The target is a DUF4431 domain-containing protein from Methyloceanibacter.

Target sequence: MKHATWLLSLILMLAASSAQAASCLQANAPGEIAEGRLSLGQFEDAAGRPEQAFILTLPAPACLEGSEETDNIGDVATIHVYALDETLSAALRKFVGKEVQVRGTPFGAHTAHHHAPIMMDISEIDEI

Starting binder sequence: MNKKVTKEDLEFFLDNYGSNFTKKAMQDFLNKRGIDFDLSDEEDLEEFKEKLRLAIRGEFTDDQ

Co-folded model of the target and the binder:
């Protein structure tokens, strides 16, 4: 009873602190990281025309949080990644079928051209 | 010299190029639409890419 009450209180506070470890990808923040297997998926636009999209399949579900309603996405298994930079676009094509780490700016899917719940405009891609 | 890009122009690009965003594809598209960006000019390239980024996000508007 003497000092045991303080130790139990300290242990309880440490347990509560460790519950705060998980975090979501931050919508519209540059430099967010995701890892997974890259594939080239076959999809359709709103008019039913075929289009392709690079899909990152995650080993564990990811979430997205942000200020816009469409930027709050619960746990999902895929991210649609793209790049407007020529070198990064070529790297995406080269790394299809590989495990990769991407870095970029995520946001929530909200048009017919978005083929996974989370989108990412990438600034880096590396094979891992 | 016409550098006006509309939402319709960008939707047509997205519909026909999907995830294939090469400089050649972008320049060919601009030429076919009569839009006078020259993507060998770094300022033009970045200006057009910014419009395309907004369109990909579904946020581009014709506010002219």
């Amino acid at each position: 009873m003497k000092h045991a009450t303080w130790l139990l209180s300290l242990i309880l506070m440490l347990a509560a602190s460790s519950a705060q470890a998980a975090s979501c990808l931050q919508a519209n923040a540059p430099g967010e990281i995701a890892e997974g297997r890259l594939s080239l998926g076959q999809f359709e636009d709103a008019a039913g025309r075929p289009e392709q999209a690079f899909i990152l399949t995650l080993p564990a579900p990811a979430c997205l949080e942000g200020s816009e309603e469409t930027d709050n996405i619960g746990d999902v298994a895929t991210i649609h990644v793209y790049a407007l930079d020529e070198t990064l676009s070529a790297a995406l094509r080269k790394f299809v079928g590989k495990e990769v780490q991407v870095r970029g700016t995520p946001f929530g899917a909200h048009t017919a051209h978005h083929h996974a719940p989370i989108m990412m405009d990438i600034s880096e891609i590396d094979e891992i | 010299m016409n550098k006006k890009v509309t939402k319709e122009d960008l939707e047509f690009f997205l519909d026909n190029y999907g995830s294939n965003f090469t400089k050649k594809a972008m320049q060919d598209f601009l030429n076919k639409r009569g839009i006078d960006f020259d993507l060998s000019d770094e300022e033009d390239l970045e200006e057009f890419k910014e419009k395309l980024r907004l369109a990909i996000r579904g946020e581009f508007t014709d506010d002219q």

All structures and binding effects described here are computed predictions, not laboratory measurements.

The binder's loop residue F21 rests against target Y82 and L84. So does I56, in helix 3, whose backbone also hydrogen-bonds to target H114. What do F21->W and I56->T do together?

Prediction: The pair is predicted to destabilize the complex greatly, leaving no reliable binding pose. A bulkier ring and a smaller, polar side chain may fit this hydrophobic patch poorly, though their effects cannot be separated.

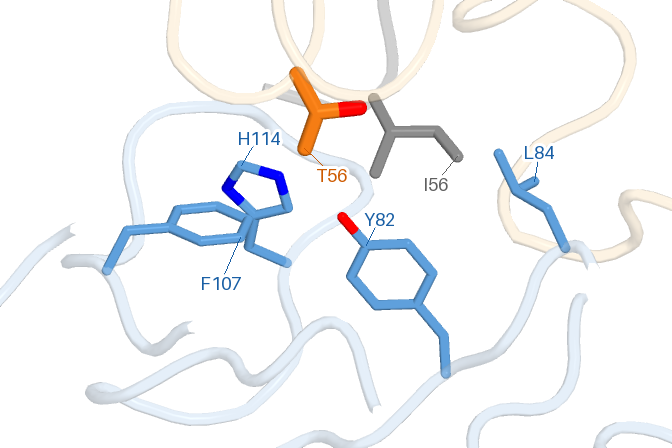
I56->T is shown near target Y82, L84, F107 and H114, with the old side chain gray, the new one orange and target residues blue. In every panel, a dashed line is a polar contact in that particular model; the text counts only contacts that most of the models share.

What if the same two binder residues, both touching target Y82 and L84, undergo F21->L and I56->E?

Prediction: This variant is predicted to be very harmful, and its placement is uncertain. Losing an aromatic ring or putting a charge against a nonpolar surface could each be costly.

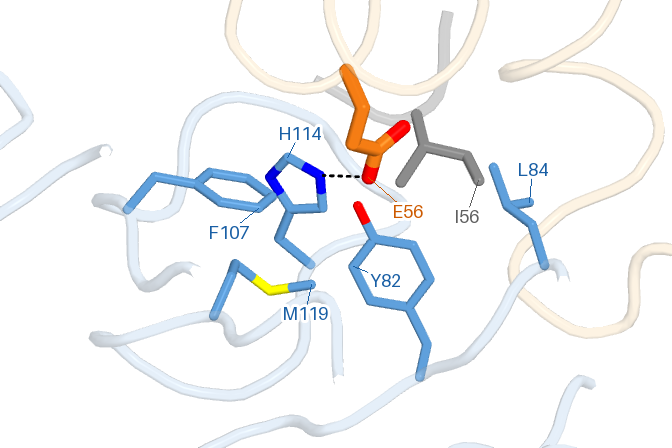
I56->E is shown with target Y82, L84, F107, H114 and M119.

Binder R57, in helix 3, lies against target F107 and hydrogen-bonds to N28 and, through its own backbone, to H110. How does R57->L fare alongside F21->R at the Y82/L84 patch?

Prediction: Strong destabilization is predicted, with no dependable pose. Leucine cannot form arginine's side-chain hydrogen bonds, and position 21 now brings charge to a hydrophobic site. Either may matter.

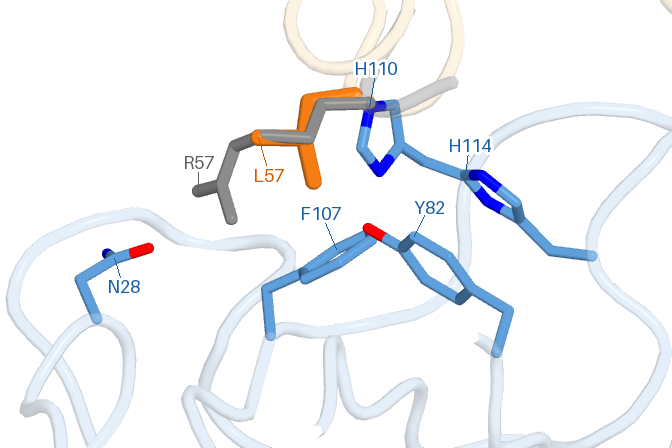
R57->L, laid onto the earlier design's pose, appears near target N28, F107 and H110.

What follows from F21->L and R57->A, at the binder's contacts with target Y82/L84 and N28/F107/H110, respectively?

Prediction: The changes are predicted to be highly harmful, and the binder has no convincing position. Both shorten side chains, plausibly removing useful contact surface.

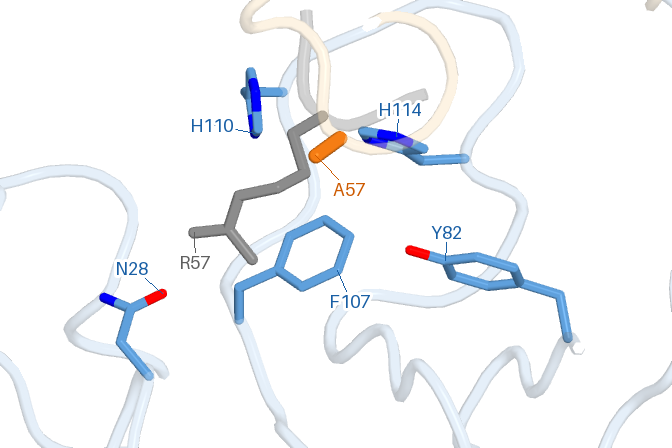
R57->A is shown near target N28, F107 and H110.

D63, in the binder's tail, makes no lasting contact with the target. Does D63->E matter?

Prediction: It is predicted to be harmless, with no real gain. E63 keeps the charge and likewise stays clear of the target. The starting design remains the running best.

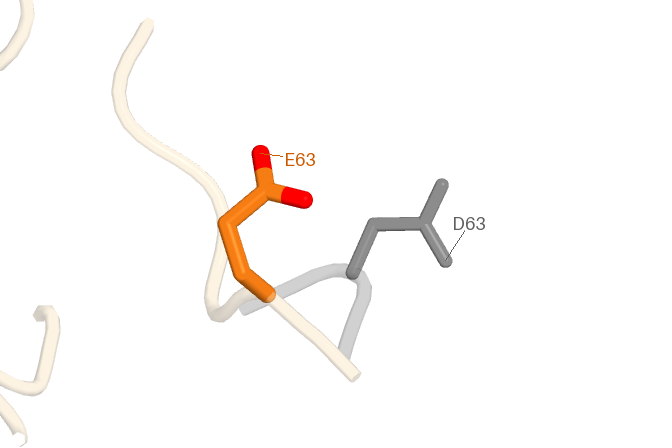
D63->E is shown with no target residue close enough to draw.

Binder L14, in helix 1, leans on target H113, while F21 meets Y82 and L84. What is the effect of L14->Y with F21->Y?

Prediction: This pair is predicted to destabilize the complex, and no trustworthy pose emerges. Extra bulk at 14 or a hydroxyl at 21 may be responsible.

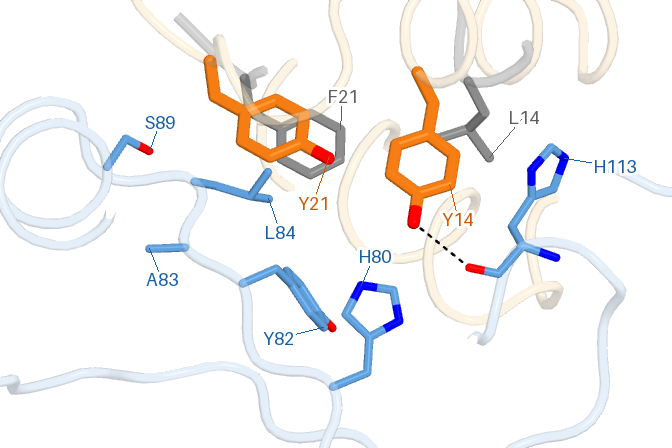
F21->Y and L14->Y appear near target Y82, L84 and H113.

Binder R53, in helix 3, touches target L84 and forms a salt bridge with D121. Loop residue G58 only grazes target H110 and T111. What about R53->K plus G58->T?

Prediction: A large harmful effect is predicted, with the pose left unresolved. Lysine may bridge to D121 less well, or threonine may restrict a backbone shape that glycine allows.

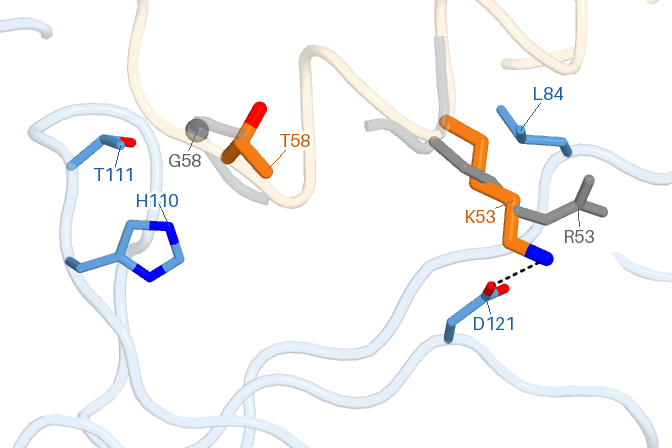
R53->K and G58->T are shown with target L84, H110, T111 and D121.

The binder's loop residue S19 touches target F54 and hydrogen-bonds to the backbone of Q52. How does S19->W fare?

Prediction: It is predicted to stabilize the complex greatly and becomes the running best. W19 nestles against target H80, Y82, H113, H114 and M119, and hydrogen-bonds to E51 and the H113 backbone. Its broad ring probably fills a site that serine cannot reach. Binder D15 gains a backbone hydrogen bond to target R49, while binder E11 loses its bond to H113.

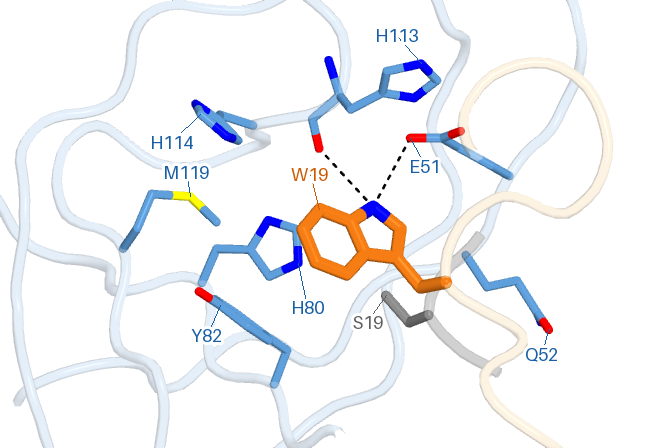
S19->W is shown among target E51, Q52, H80, Y82, H113, H114 and M119.

With W19 in place, what does L14->I do at the binder's contact with target H113?

Prediction: The change is predicted to be harmful. I14 still touches H113, so the contacts offer no explanation. Isoleucine's branching near the backbone may suit the helix less well.

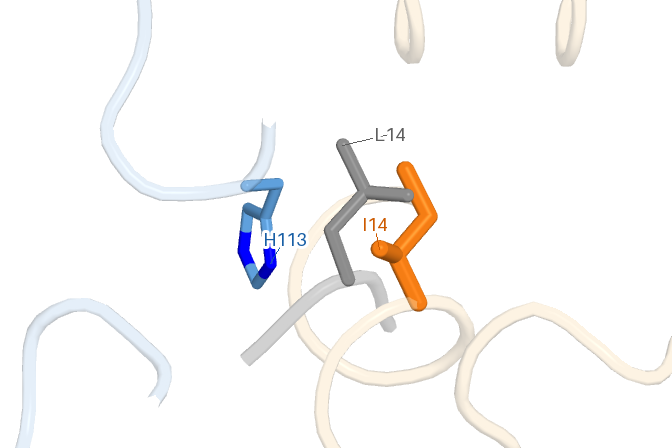
L14->I is shown beside target H113.

Binder W19 sits among the target's histidines, Y82 and M119, and R57 meets N28, F107 and H110. What happens with W19->Q and R57->Y?

Prediction: These changes are predicted to destabilize the complex severely. The binder shifts, and Q19 merely brushes target Q52, F54 and R93. Y57 rests on F107 and H110 but lacks the bond to N28. Emptying the tryptophan site is a likely cost, though neither change is tested alone.

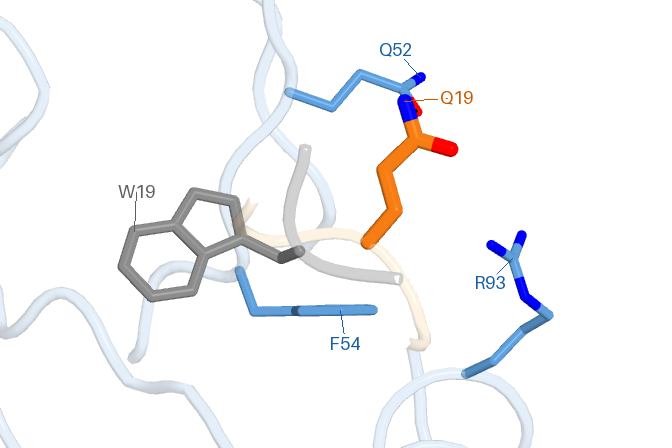
W19->Q appears near target Q52, F54 and R93, with the old binder laid onto the new pose.

Binder L52, in helix 3, lies against target L84. What is expected of L52->Q?

Prediction: It is predicted to be harmless but no improvement, so L52 stays. Q52 still touches L84, suggesting that this contact tolerates a polar tip.

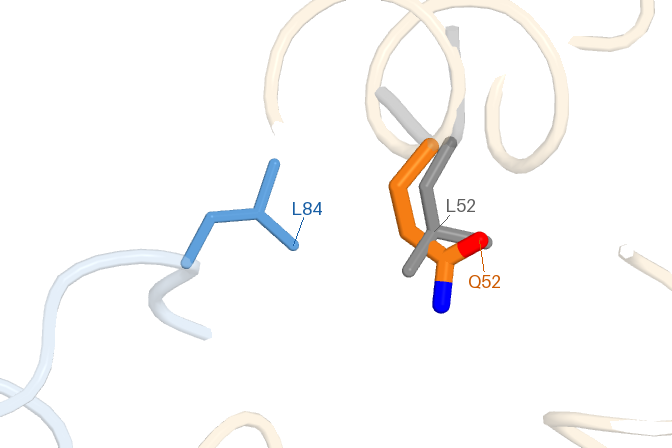
L52->Q is shown beside target L84.

How does L52->T, at that same contact with target L84, combine with R57->Q, where the binder meets N28, F107 and H110?

Prediction: Together they are predicted to be harmful. T52 keeps the L84 contact, and Q57 keeps those with F107 and H110 but loses the bond to N28. Arginine's reach and charge may be missed, although threonine could also weaken the helix.

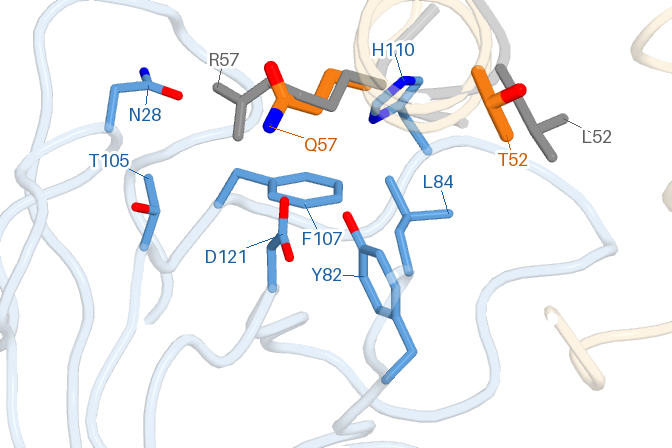
R57->Q and L52->T are shown near target N28, L84, F107 and H110.

Neither K4, in a binder loop, nor A55, in helix 3, steadily touches the target. What do K4->Y and A55->F do?

Prediction: The pair is predicted to be helpful and joins W19 in the running best. Neither new ring makes steady target contact. Binder E11 regains its bond to H113, F21 lies against Y82, and D15 loses its backbone bond to R49. The benefit may be indirect, through the binder's own packing, and cannot be assigned to either change.

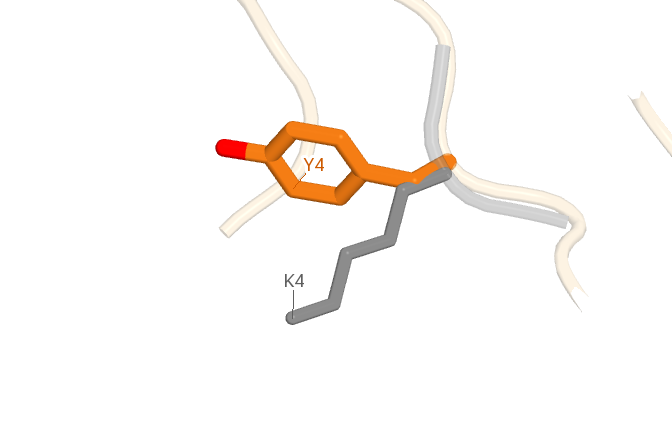
K4->Y is shown with no target residue within drawing range.

Binder D15, in helix 1, forms a salt bridge with target R49 and a hydrogen bond with H113, but lies near the like-charged D45. W19 occupies the site lined by H80, Y82 and M119. How do D15->N and W19->H fare?

Prediction: The variant is predicted to destabilize the complex. N15 hydrogen-bonds to target D45, R49 and the P50 backbone, giving up its salt bridge. H19 leaves the tryptophan site for A53, F54 and the Q52 backbone, and binder R53 loses its bridge to D121. These losses probably outweigh any relief of repulsion.

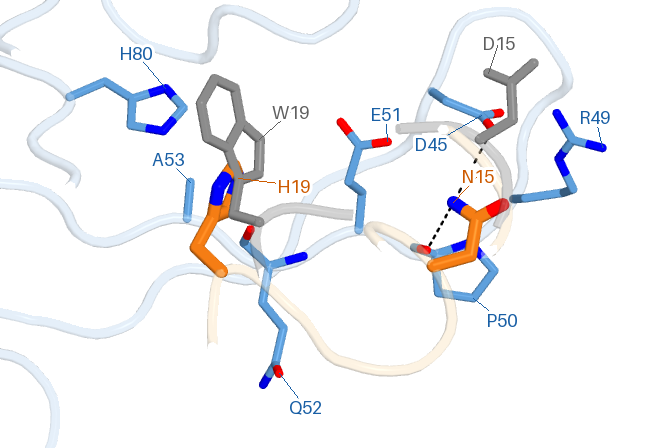
W19->H and D15->N appear near target D45, R49, P50, Q52 and A53.

In the running best, binder I56 touches target Y82, and its backbone bonds to H114. What does I56->L do?

Prediction: A harmful effect is predicted. Both contacts persist, leaving the cause unclear, though isoleucine's particular shape may fit better.

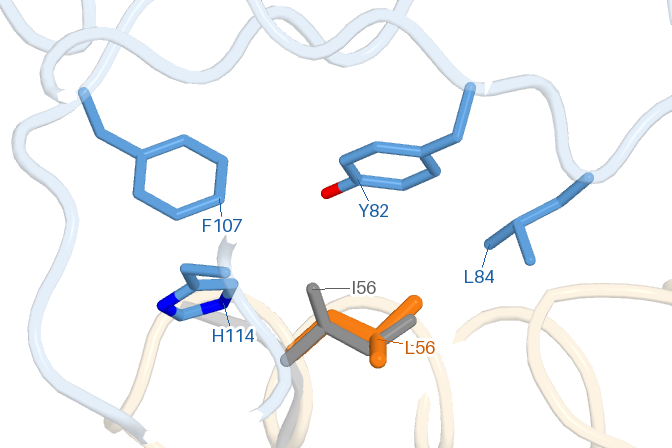
I56->L is shown with target Y82, L84, F107 and H114.

Binder R57 now lies against target T105 and F107 and forms a salt bridge with D121. What is the effect of R57->K?

Prediction: This change is predicted to be very harmful. K57 touches F107 and bonds to N28 and, by its backbone, to H110, but neither it nor binder R53 bridges to D121. Charge alone seems insufficient, and arginine's longer reach and flat guanidinium group probably matter.

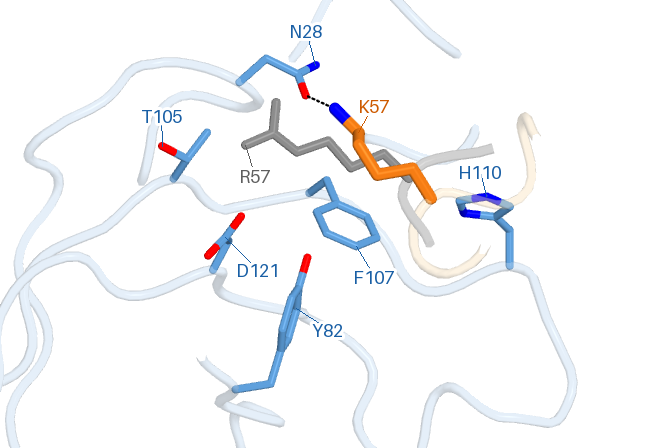
R57->K is shown near target N28, T105, F107, H110 and D121.

The best design overall carries K4->Y, S19->W and A55->F, and is predicted to form a much more stable complex than the starting binder.

Final sequence: MNKYVTKEDLEFFLDNYGWNFTKKAMQDFLNKRGIDFDLSDEEDLEEFKEKLRLFIRGEFTDDQ

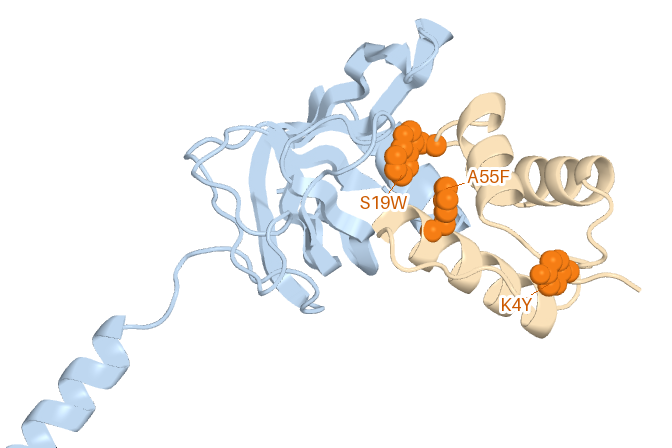
The final complex is shown with the target pale blue, the binder pale orange and side chains that differ from the start as orange spheres.

Against this target, the predictions favor tryptophan at binder position 19, set among target H80, Y82, H113, H114 and M119 and bonded to E51. They favor hydrophobic F21 and I56 over the Y82/L84 patch, although F21 is only ever changed alongside another residue. Arginines at 53 and 57 suit target D121, while binder E11, L14 and D15 engage H113, with D15 also pairing with R49. Positions 52 and 63 tolerate glutamine and glutamate, respectively, and Y4 with F55 appears to help indirectly. The predictions argue against smaller polar residues at 19, against charge at the hydrophobic patch, and against even the conservative changes L14->I, I56->L and R57->K.